# Editing a nanobody against ribonucleotide reductase

The target, from Haemophilus influenzae ribonucleotide-diphosphate reductase subunit alpha: MNKSLMVTKRDGTQEQINLDKIHRVITWAAEGLDNVSVSQVELRSHIQFYEGIRTSDIHETIIKAAADLISKDSPDYQYLAARLAIFHLRKKAYGHFDPLVYTITSKN

The starting binder, a nanobody of 116 residues: QVQLVESGGGLVQPRGSLRLSCAASGFTSSIYSMSWYRQAPGKEREMVSTIISVVDIINYSDSVKGRFTISRDNAKNTVYLHMNSLKPEDTAVYYCNAYSADGRPWGQGTQVTVSS

In silico complex, binder last:
Amino acid sequence: MNKSLMVTKRDGTQEQINLDKIHRVITWAAEGLDNVSVSQVELRSHIQFYEGIRTSDIHETIIKAAADLISKDSPDYQYLAARLAIFHLRKKAYGHFDPLVYTITSKN
Amino acid sequence: QVQLVESGGGLVQPRGSLRLSCAASGFTSSIYSMSWYRQAPGKEREMVSTIISVVDIINYSDSVKGRFTISRDNAKNTVYLHMNSLKPEDTAVYYCNAYSADGRPWGQGTQVTVSS
């Protein structure tokens, strides 16, 4: 993964991709689920990131990556993908990124 | 009270078709995903198909790919499972499951029997 990749935020500004933040969101989404792997979701999604990718497109790519892992043997990826989709929906509704990941986990 | 009601099951000949419905009611928040599972006698409940409602991403288990299609109504209160080319191995109770802010409720199931 190219850590110098620039991303485009909702307000149109650019910043360097924050892989630690992405990891924390996926880790939150995987909490309490059986037979899911944060690393597998990261691997499948990170190879699809490109220069100037919008933060919304990062979230959609991660959601699709998790959903692609759904199988009879690992059905809990559906919950992981749904939680990632909920996080993305909440960010769209507020019009900015909310950094309260632990609060989100404790409340839903 | 959130409720899921499956319908459309029945007895069908091999290579036949059925459409199952899952009607959701009582939800006050968005349904995040809806899934079909099935359980044959003596077997564990297994995932058949899932739709991640907010992003319309669909998955199928390998055993049903190309034969079953999941879809939903634009009103987003009903999910369908269109089952084609049915085999005796598809005989099971089919269950609808939803994931929402209130939890992961299940329906009571609808029996599908494929026999000649």

The site is mostly helical. The target's A67, A82, A85, I86 and L89 form a nonpolar surface, Q78, Y79 and R83 offer hydrogen bonds, and a loop contributes I70, S71 and K72. The nanobody meets them with its three binding loops, CDR1 to CDR3, and part of its framework. Numbering runs sequentially along each chain, with no antibody scheme.

All structures here are computer models, and each effect on binding is predicted from them, not measured. Every trial edits the template, the best design so far, beginning with the starting binder.

Trial 1. Two edits fall in CDR3: A to S at position 101 and R to F at position 104. The binder's A101 has no steady target contact, while its R104 rests on target Y79, near the like-charged R83. Predicted binding is sharply reduced, and the variant has no reliable pose. Removing a possible charge repulsion is evidently not enough, though either edit could be responsible.

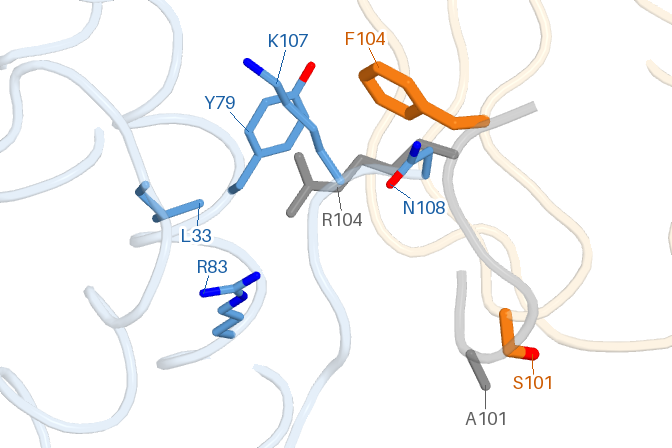
R to F at 104 and A to S at 101, with old side chains gray, new ones orange, and target L33, Y79, R83, K107 and N108 blue. Only one of the repeated predictions is pictured each time, with dashes for its possible hydrogen bonds; the discussion ignores those that don't recur across predictions.

Trial 2. The edit is R to K at position 104, replacing the arginine that lies on target Y79. Predicted binding is essentially unchanged, and the template keeps arginine. Lysine also touches Y79 and sits near target R83, suggesting that either long, positive side chain can serve.

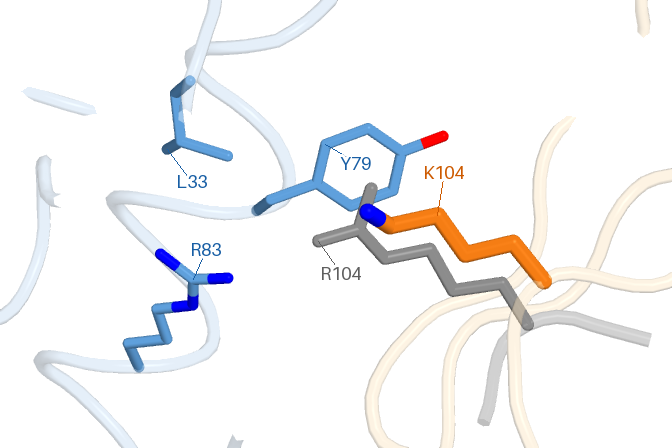
R to K at 104, with target L33, Y79 and R83.

Trial 3. S to L at position 33 comes with I to T at position 52. The serine, in CDR1, grazes target Q78, and the isoleucine, in CDR2, covers target A81 and A82. The modelled interaction gets much weaker, with no dependable placement of the binder. Leucine may crowd the surface, or threonine may cover the alanines poorly.

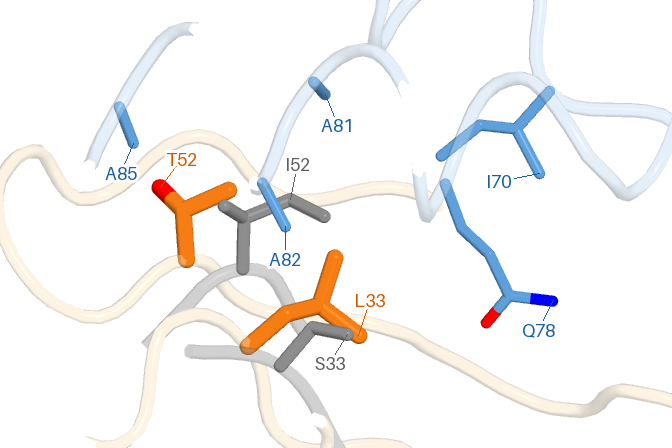
I to T at 52 and S to L at 33, with target I70, Q78, A81, A82 and A85.

Trial 4. Y to K at position 32 replaces a CDR1 ring that leans on target I86. This variant is predicted to bind far more weakly. Its pose is too uncertain to show contacts, but a charged side chain is plausibly a poor partner for nonpolar isoleucine.

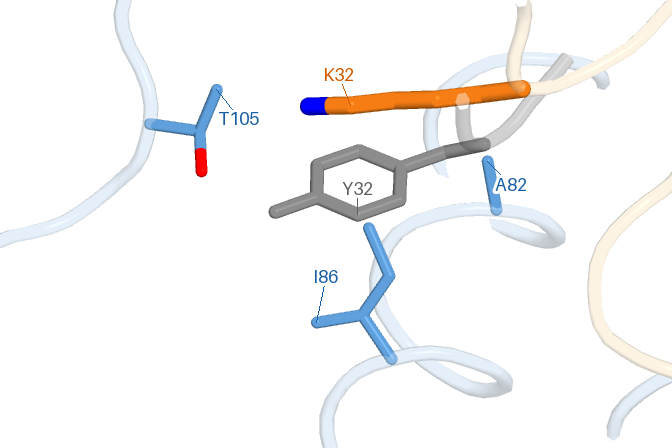
Y to K at 32, with target A82, I86 and T105.

Trial 5. Y to M at position 32 is paired with S to L at position 53. The tyrosine touches target I86, and the serine has no regular partner. Predicted binding is improved, and both edits enter the template. Methionine keeps the I86 contact, leucine makes no steady one, and the binder's V54 now reaches I86 too. A flexible, nonpolar methionine may let the loops settle closer, although the edits cannot be credited separately.

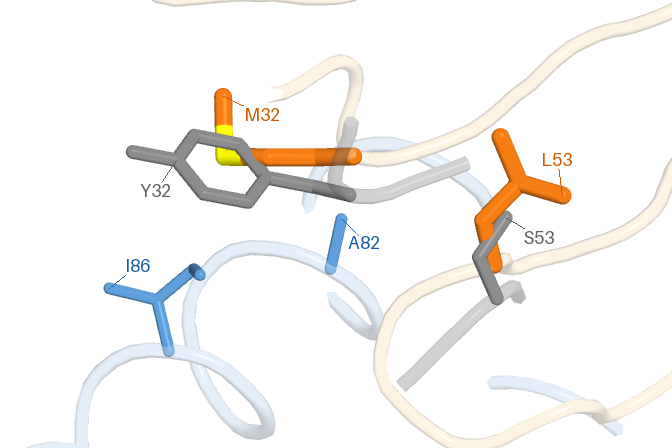
Y to M at 32 and S to L at 53, with target A82 and I86.

Trial 6. Next is Y to W at position 99, in CDR3. This tyrosine lies against target Y79 and A82 and hydrogen-bonds to R83. The modelled interaction gets far weaker. Tryptophan touches the same residues without the hydrogen bond. The binder's Y37 and M47 pick up target P75, while its V54 loses target A85. A larger ring apparently cannot make up for the missing hydroxyl.

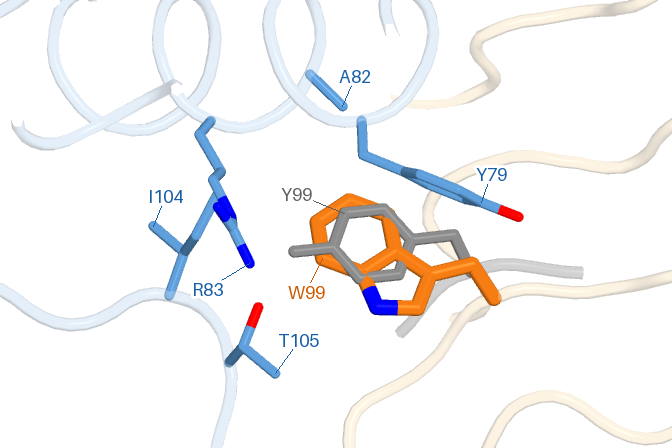
Y to W at 99, with target Y79, A82, R83, I104 and T105.

Trial 7. Y to S at position 99 exchanges that same ring, which spans target Y79, A82 and R83, for a small polar side chain. Predicted binding is greatly reduced. Serine reaches only Y79, and the binder's V54 loses target I86. A hydroxyl probably needs the ring to carry it out to R83 and fill the space along the way.

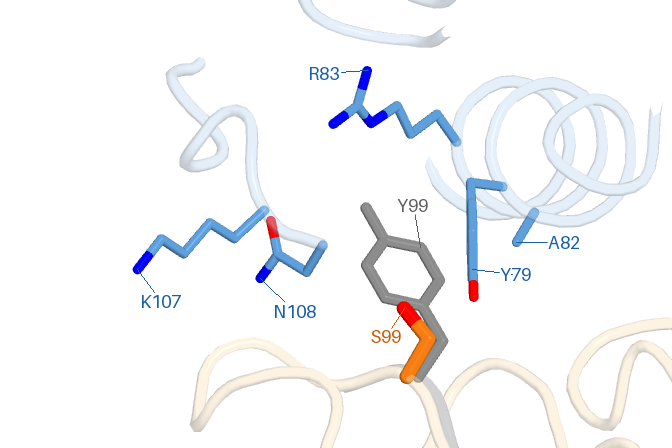
Y to S at 99, with target Y79, A82, R83, K107 and N108.

Trial 8. The edits are N to Q at position 59 and Y to R at position 99. The asparagine hydrogen-bonds to the target backbone at A67 and I70, and the tyrosine to target R83. The variant is predicted to bind much more weakly, and no trustworthy pose emerges. Arginine could repel R83, and the longer glutamine could misalign with the backbone.

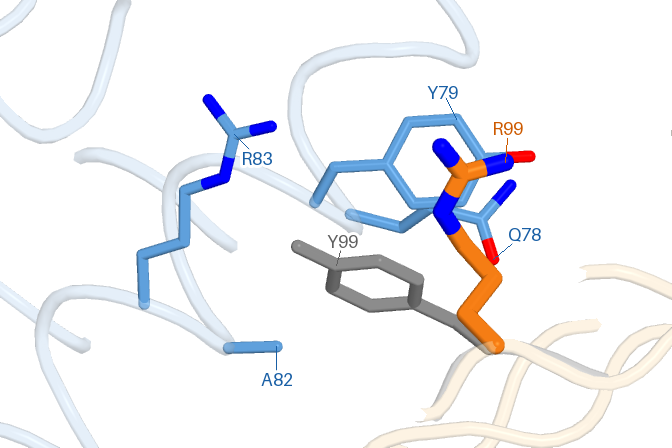
Y to R at 99, with the variant laid onto the template's pose beside target Q78, Y79, A82 and R83.

Trial 9. M to Y at position 32 accompanies S to Q at position 33. The methionine sits on target I86, and the serine just brushes target Q78. Predicted binding is strongly reduced. Tyrosine still meets I86, and glutamine hydrogen-bonds to Q78 and touches target Y79, but the binder's V54 loses I86. The added bulk may disturb neighbouring packing by more than a new hydrogen bond repays.

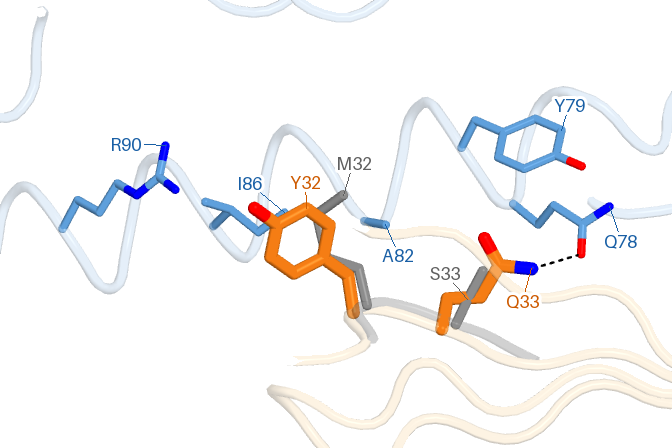
M to Y at 32 and S to Q at 33, with target Q78, Y79, A82, I86 and R90.

Trial 10. CDR3 takes N to D at position 97 and Y to G at position 99. The asparagine hydrogen-bonds to target Y79, which the tyrosine also contacts, along with A82 and R83. The modelled interaction gets much weaker, leaving the pose uncertain. Losing the ring is a likely cause, given trial 7, though the new negative charge may contribute.

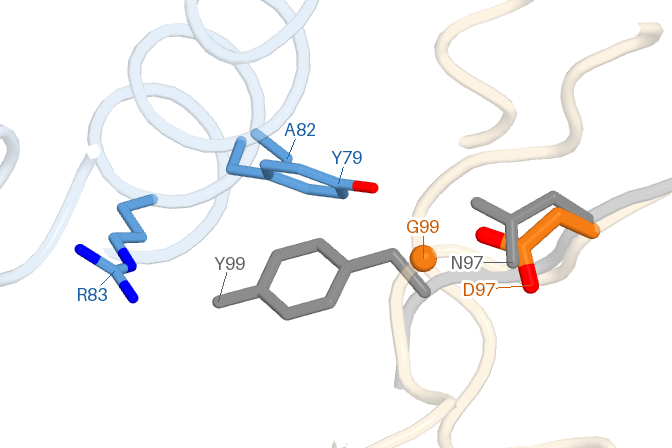
Y to G at 99 and N to D at 97, with the variant laid onto the template's pose beside target Y79, A82 and R83.

Trial 11. I to E at position 57 joins R to Y at position 104. The old residues rest on target A67 and Y79, respectively. Predicted binding is reduced, and the binder adopts a different pose. Glutamate forms salt bridges with target K21 and K91, while tyrosine meets target F97 and Y102. These contacts belong to another arrangement, so they say little about the original site.

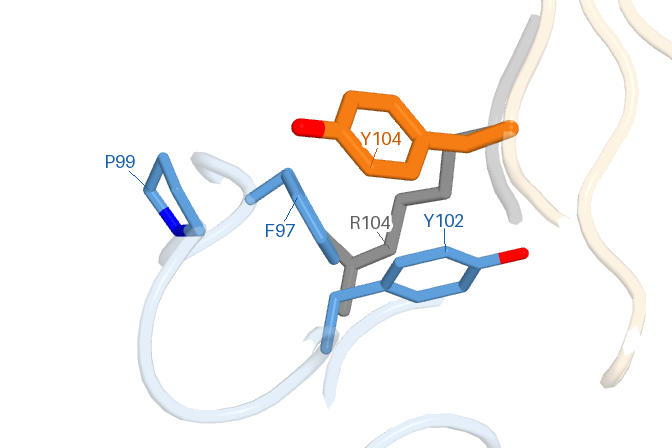
R to Y at 104, with the old binder laid onto the new pose beside target F97, P99 and Y102.

Trial 12. This trial combines S to W at position 35 with N to P at position 59. The serine hydrogen-bonds to target Q78, and the asparagine to the backbone of target A67 and I70. The result is predicted to bind far more weakly and cannot be placed with confidence. Proline has no hydrogen bond donor, and tryptophan may not fit in serine's space.

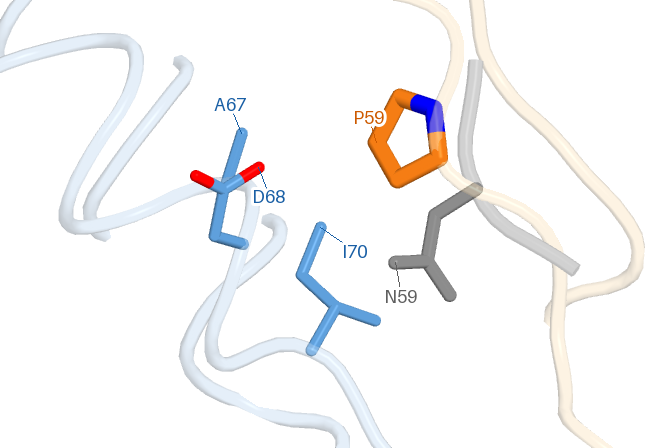
N to P at 59, with target A67, D68 and I70.

Trial 13. I to Q at position 52 puts a polar side chain where isoleucine contacts target A82. The modelled interaction holds about level, and the edit is not kept. Glutamine hydrogen-bonds to the target backbone at Q78 and A82, and the binder's M47 gains target K72 and P75. The new contacts seem roughly to balance the lost packing.

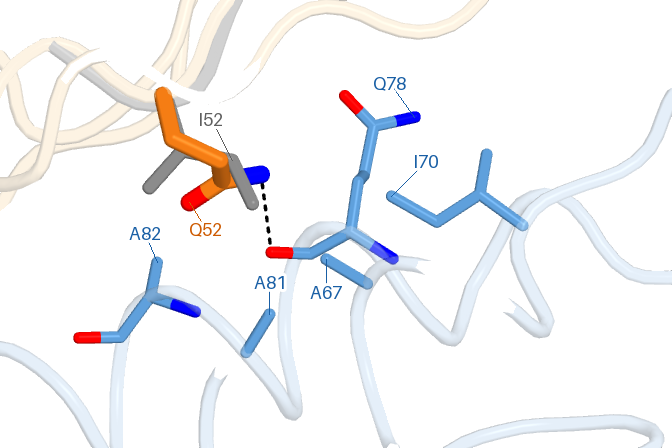
I to Q at 52, with target A67, I70, Q78, A81 and A82.

Trial 14. D to E at position 102 lengthens a CDR3 residue with no lasting target contact. Predicted binding is about unchanged, so the template stays. The binder's M47 gains target P75, but glutamate itself finds no steady partner, which probably explains the indifference.

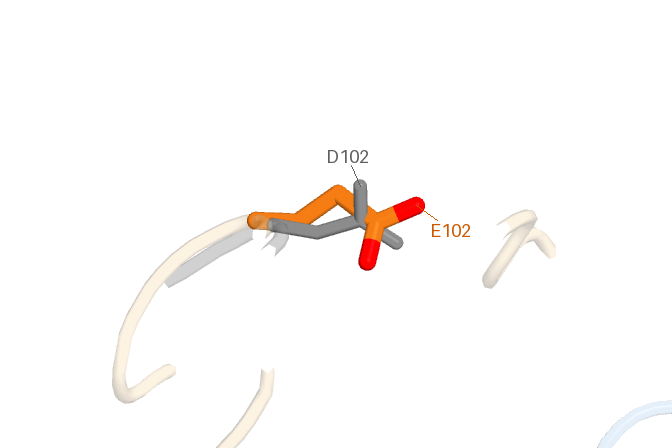
D to E at 102, with the old binder laid onto the new pose and no target residue close enough to draw.

Trial 15. S to T at position 33 adds a methyl group to the residue that skims target Q78. The modelled interaction gets stronger, and this becomes the template. Threonine hydrogen-bonds to Q78, and the binder's M47 gains target K72 and P75, while its V54 loses target A85. The branch may orient the hydroxyl without the bulk of the leucine or glutamine tried earlier.

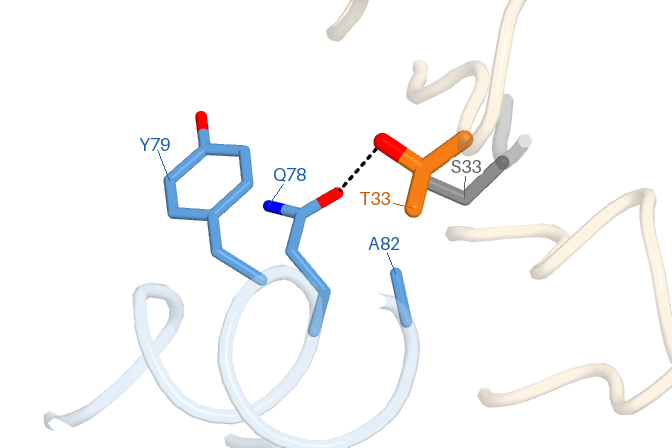
S to T at 33, with target Q78, Y79 and A82.

Trial 16. N to K at position 59 replaces the asparagine that bonds to the backbone of target A67 and lies against I70. Predicted binding stays much the same, and asparagine is retained. Lysine keeps the I70 contact and trades the hydrogen bond for a salt bridge with target D68, apparently an even exchange.

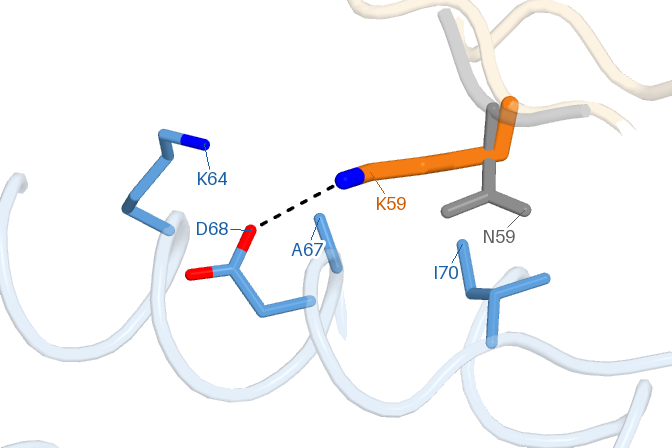
N to K at 59, with target K64, A67, D68 and I70.

Trial 17. I to F at position 57 comes with Y to F at position 99. The isoleucine touches target A67, while the tyrosine covers target Y79 and A82 and bonds to R83. Predicted binding is greatly reduced. Both phenylalanines keep those neighbours, but the R83 hydrogen bond disappears. The binder's V55 shifts from target A85 to I63, its V54 regains A85, and its M47 loses target K72. The missing hydroxyl fits trial 6, though bulk at position 57 may also matter.

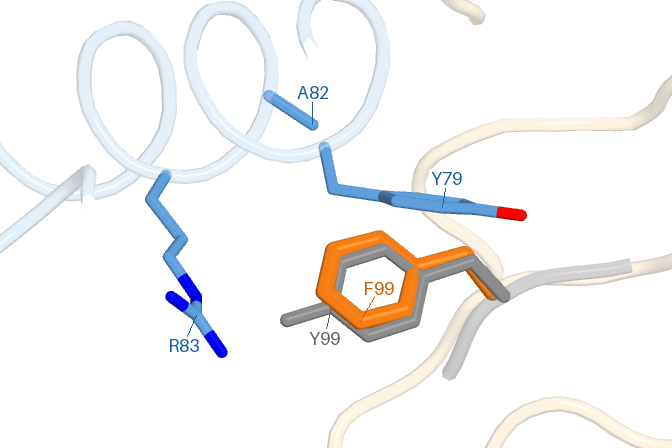
Y to F at 99, with target Y79, A82 and R83.

Trial 18. The edits are T to I at position 50 and S to T at position 100. The old threonine contacts target I70 and Q78, and the serine has no consistent partner. The variant is predicted to bind more tightly, and both edits are kept. Isoleucine rests on Q78, while position 100 still lacks a steady contact. The binder's M47 loses target I70, and its N97 loses the hydrogen bond to target Y79. These contacts do not explain the gain.

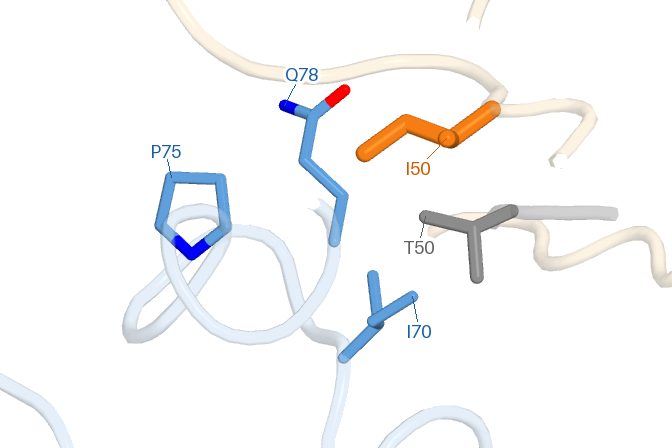
T to I at 50, with target I70, P75 and Q78.

The best design overall comes from trial 18: QVQLVESGGGLVQPRGSLRLSCAASGFTSSIMTMSWYRQAPGKEREMVSIIILVVDIINYSDSVKGRFTISRDNAKNTVYLHMNSLKPEDTAVYYCNAYTADGRPWGQGTQVTVSS

It carries M32, T33, I50, L53 and T100 as its changes. It is predicted to bind much more tightly than the starting binder, with a confidently modelled interface.

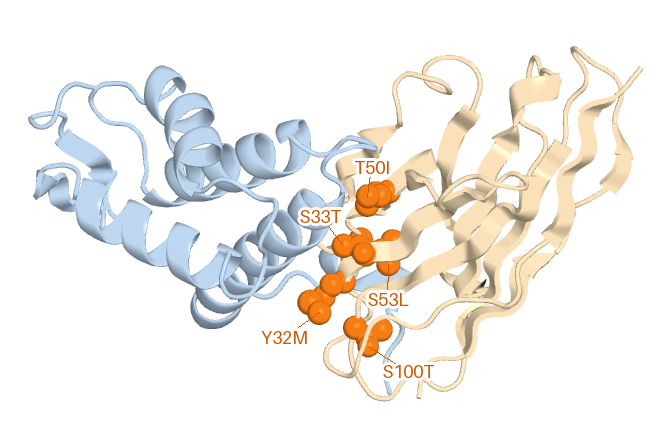
The final complex, with the target pale blue, the binder pale orange and side chains that differ from the start as orange spheres.

What does this target want? The predictions most clearly favor tyrosine at binder position 99, with its ring on target Y79 and A82 and a hydrogen bond to R83. Across target A67, A85, I86 and L89, they favor medium-sized nonpolar side chains, supplied by the binder's M32, V54, V55 and I57. Around target Q78, they favor a compact hydrogen-bonding threonine at position 33, alongside the binder's Y37 and I50. The framework's E46 and M47, never edited, hold the target loop around K72 through a salt bridge and packing.

Other binder positions allow a choice: isoleucine or glutamine at 52, asparagine or lysine at 59, and arginine or lysine at 104. The predictions argue against replacing the binder's Y99 or putting lysine at position 32. Bulky residues at 33, 35 and 57, glutamate at 57, proline at 59 and aromatics at 104 also look unfavorable, with less certainty because each was tried alongside another edit.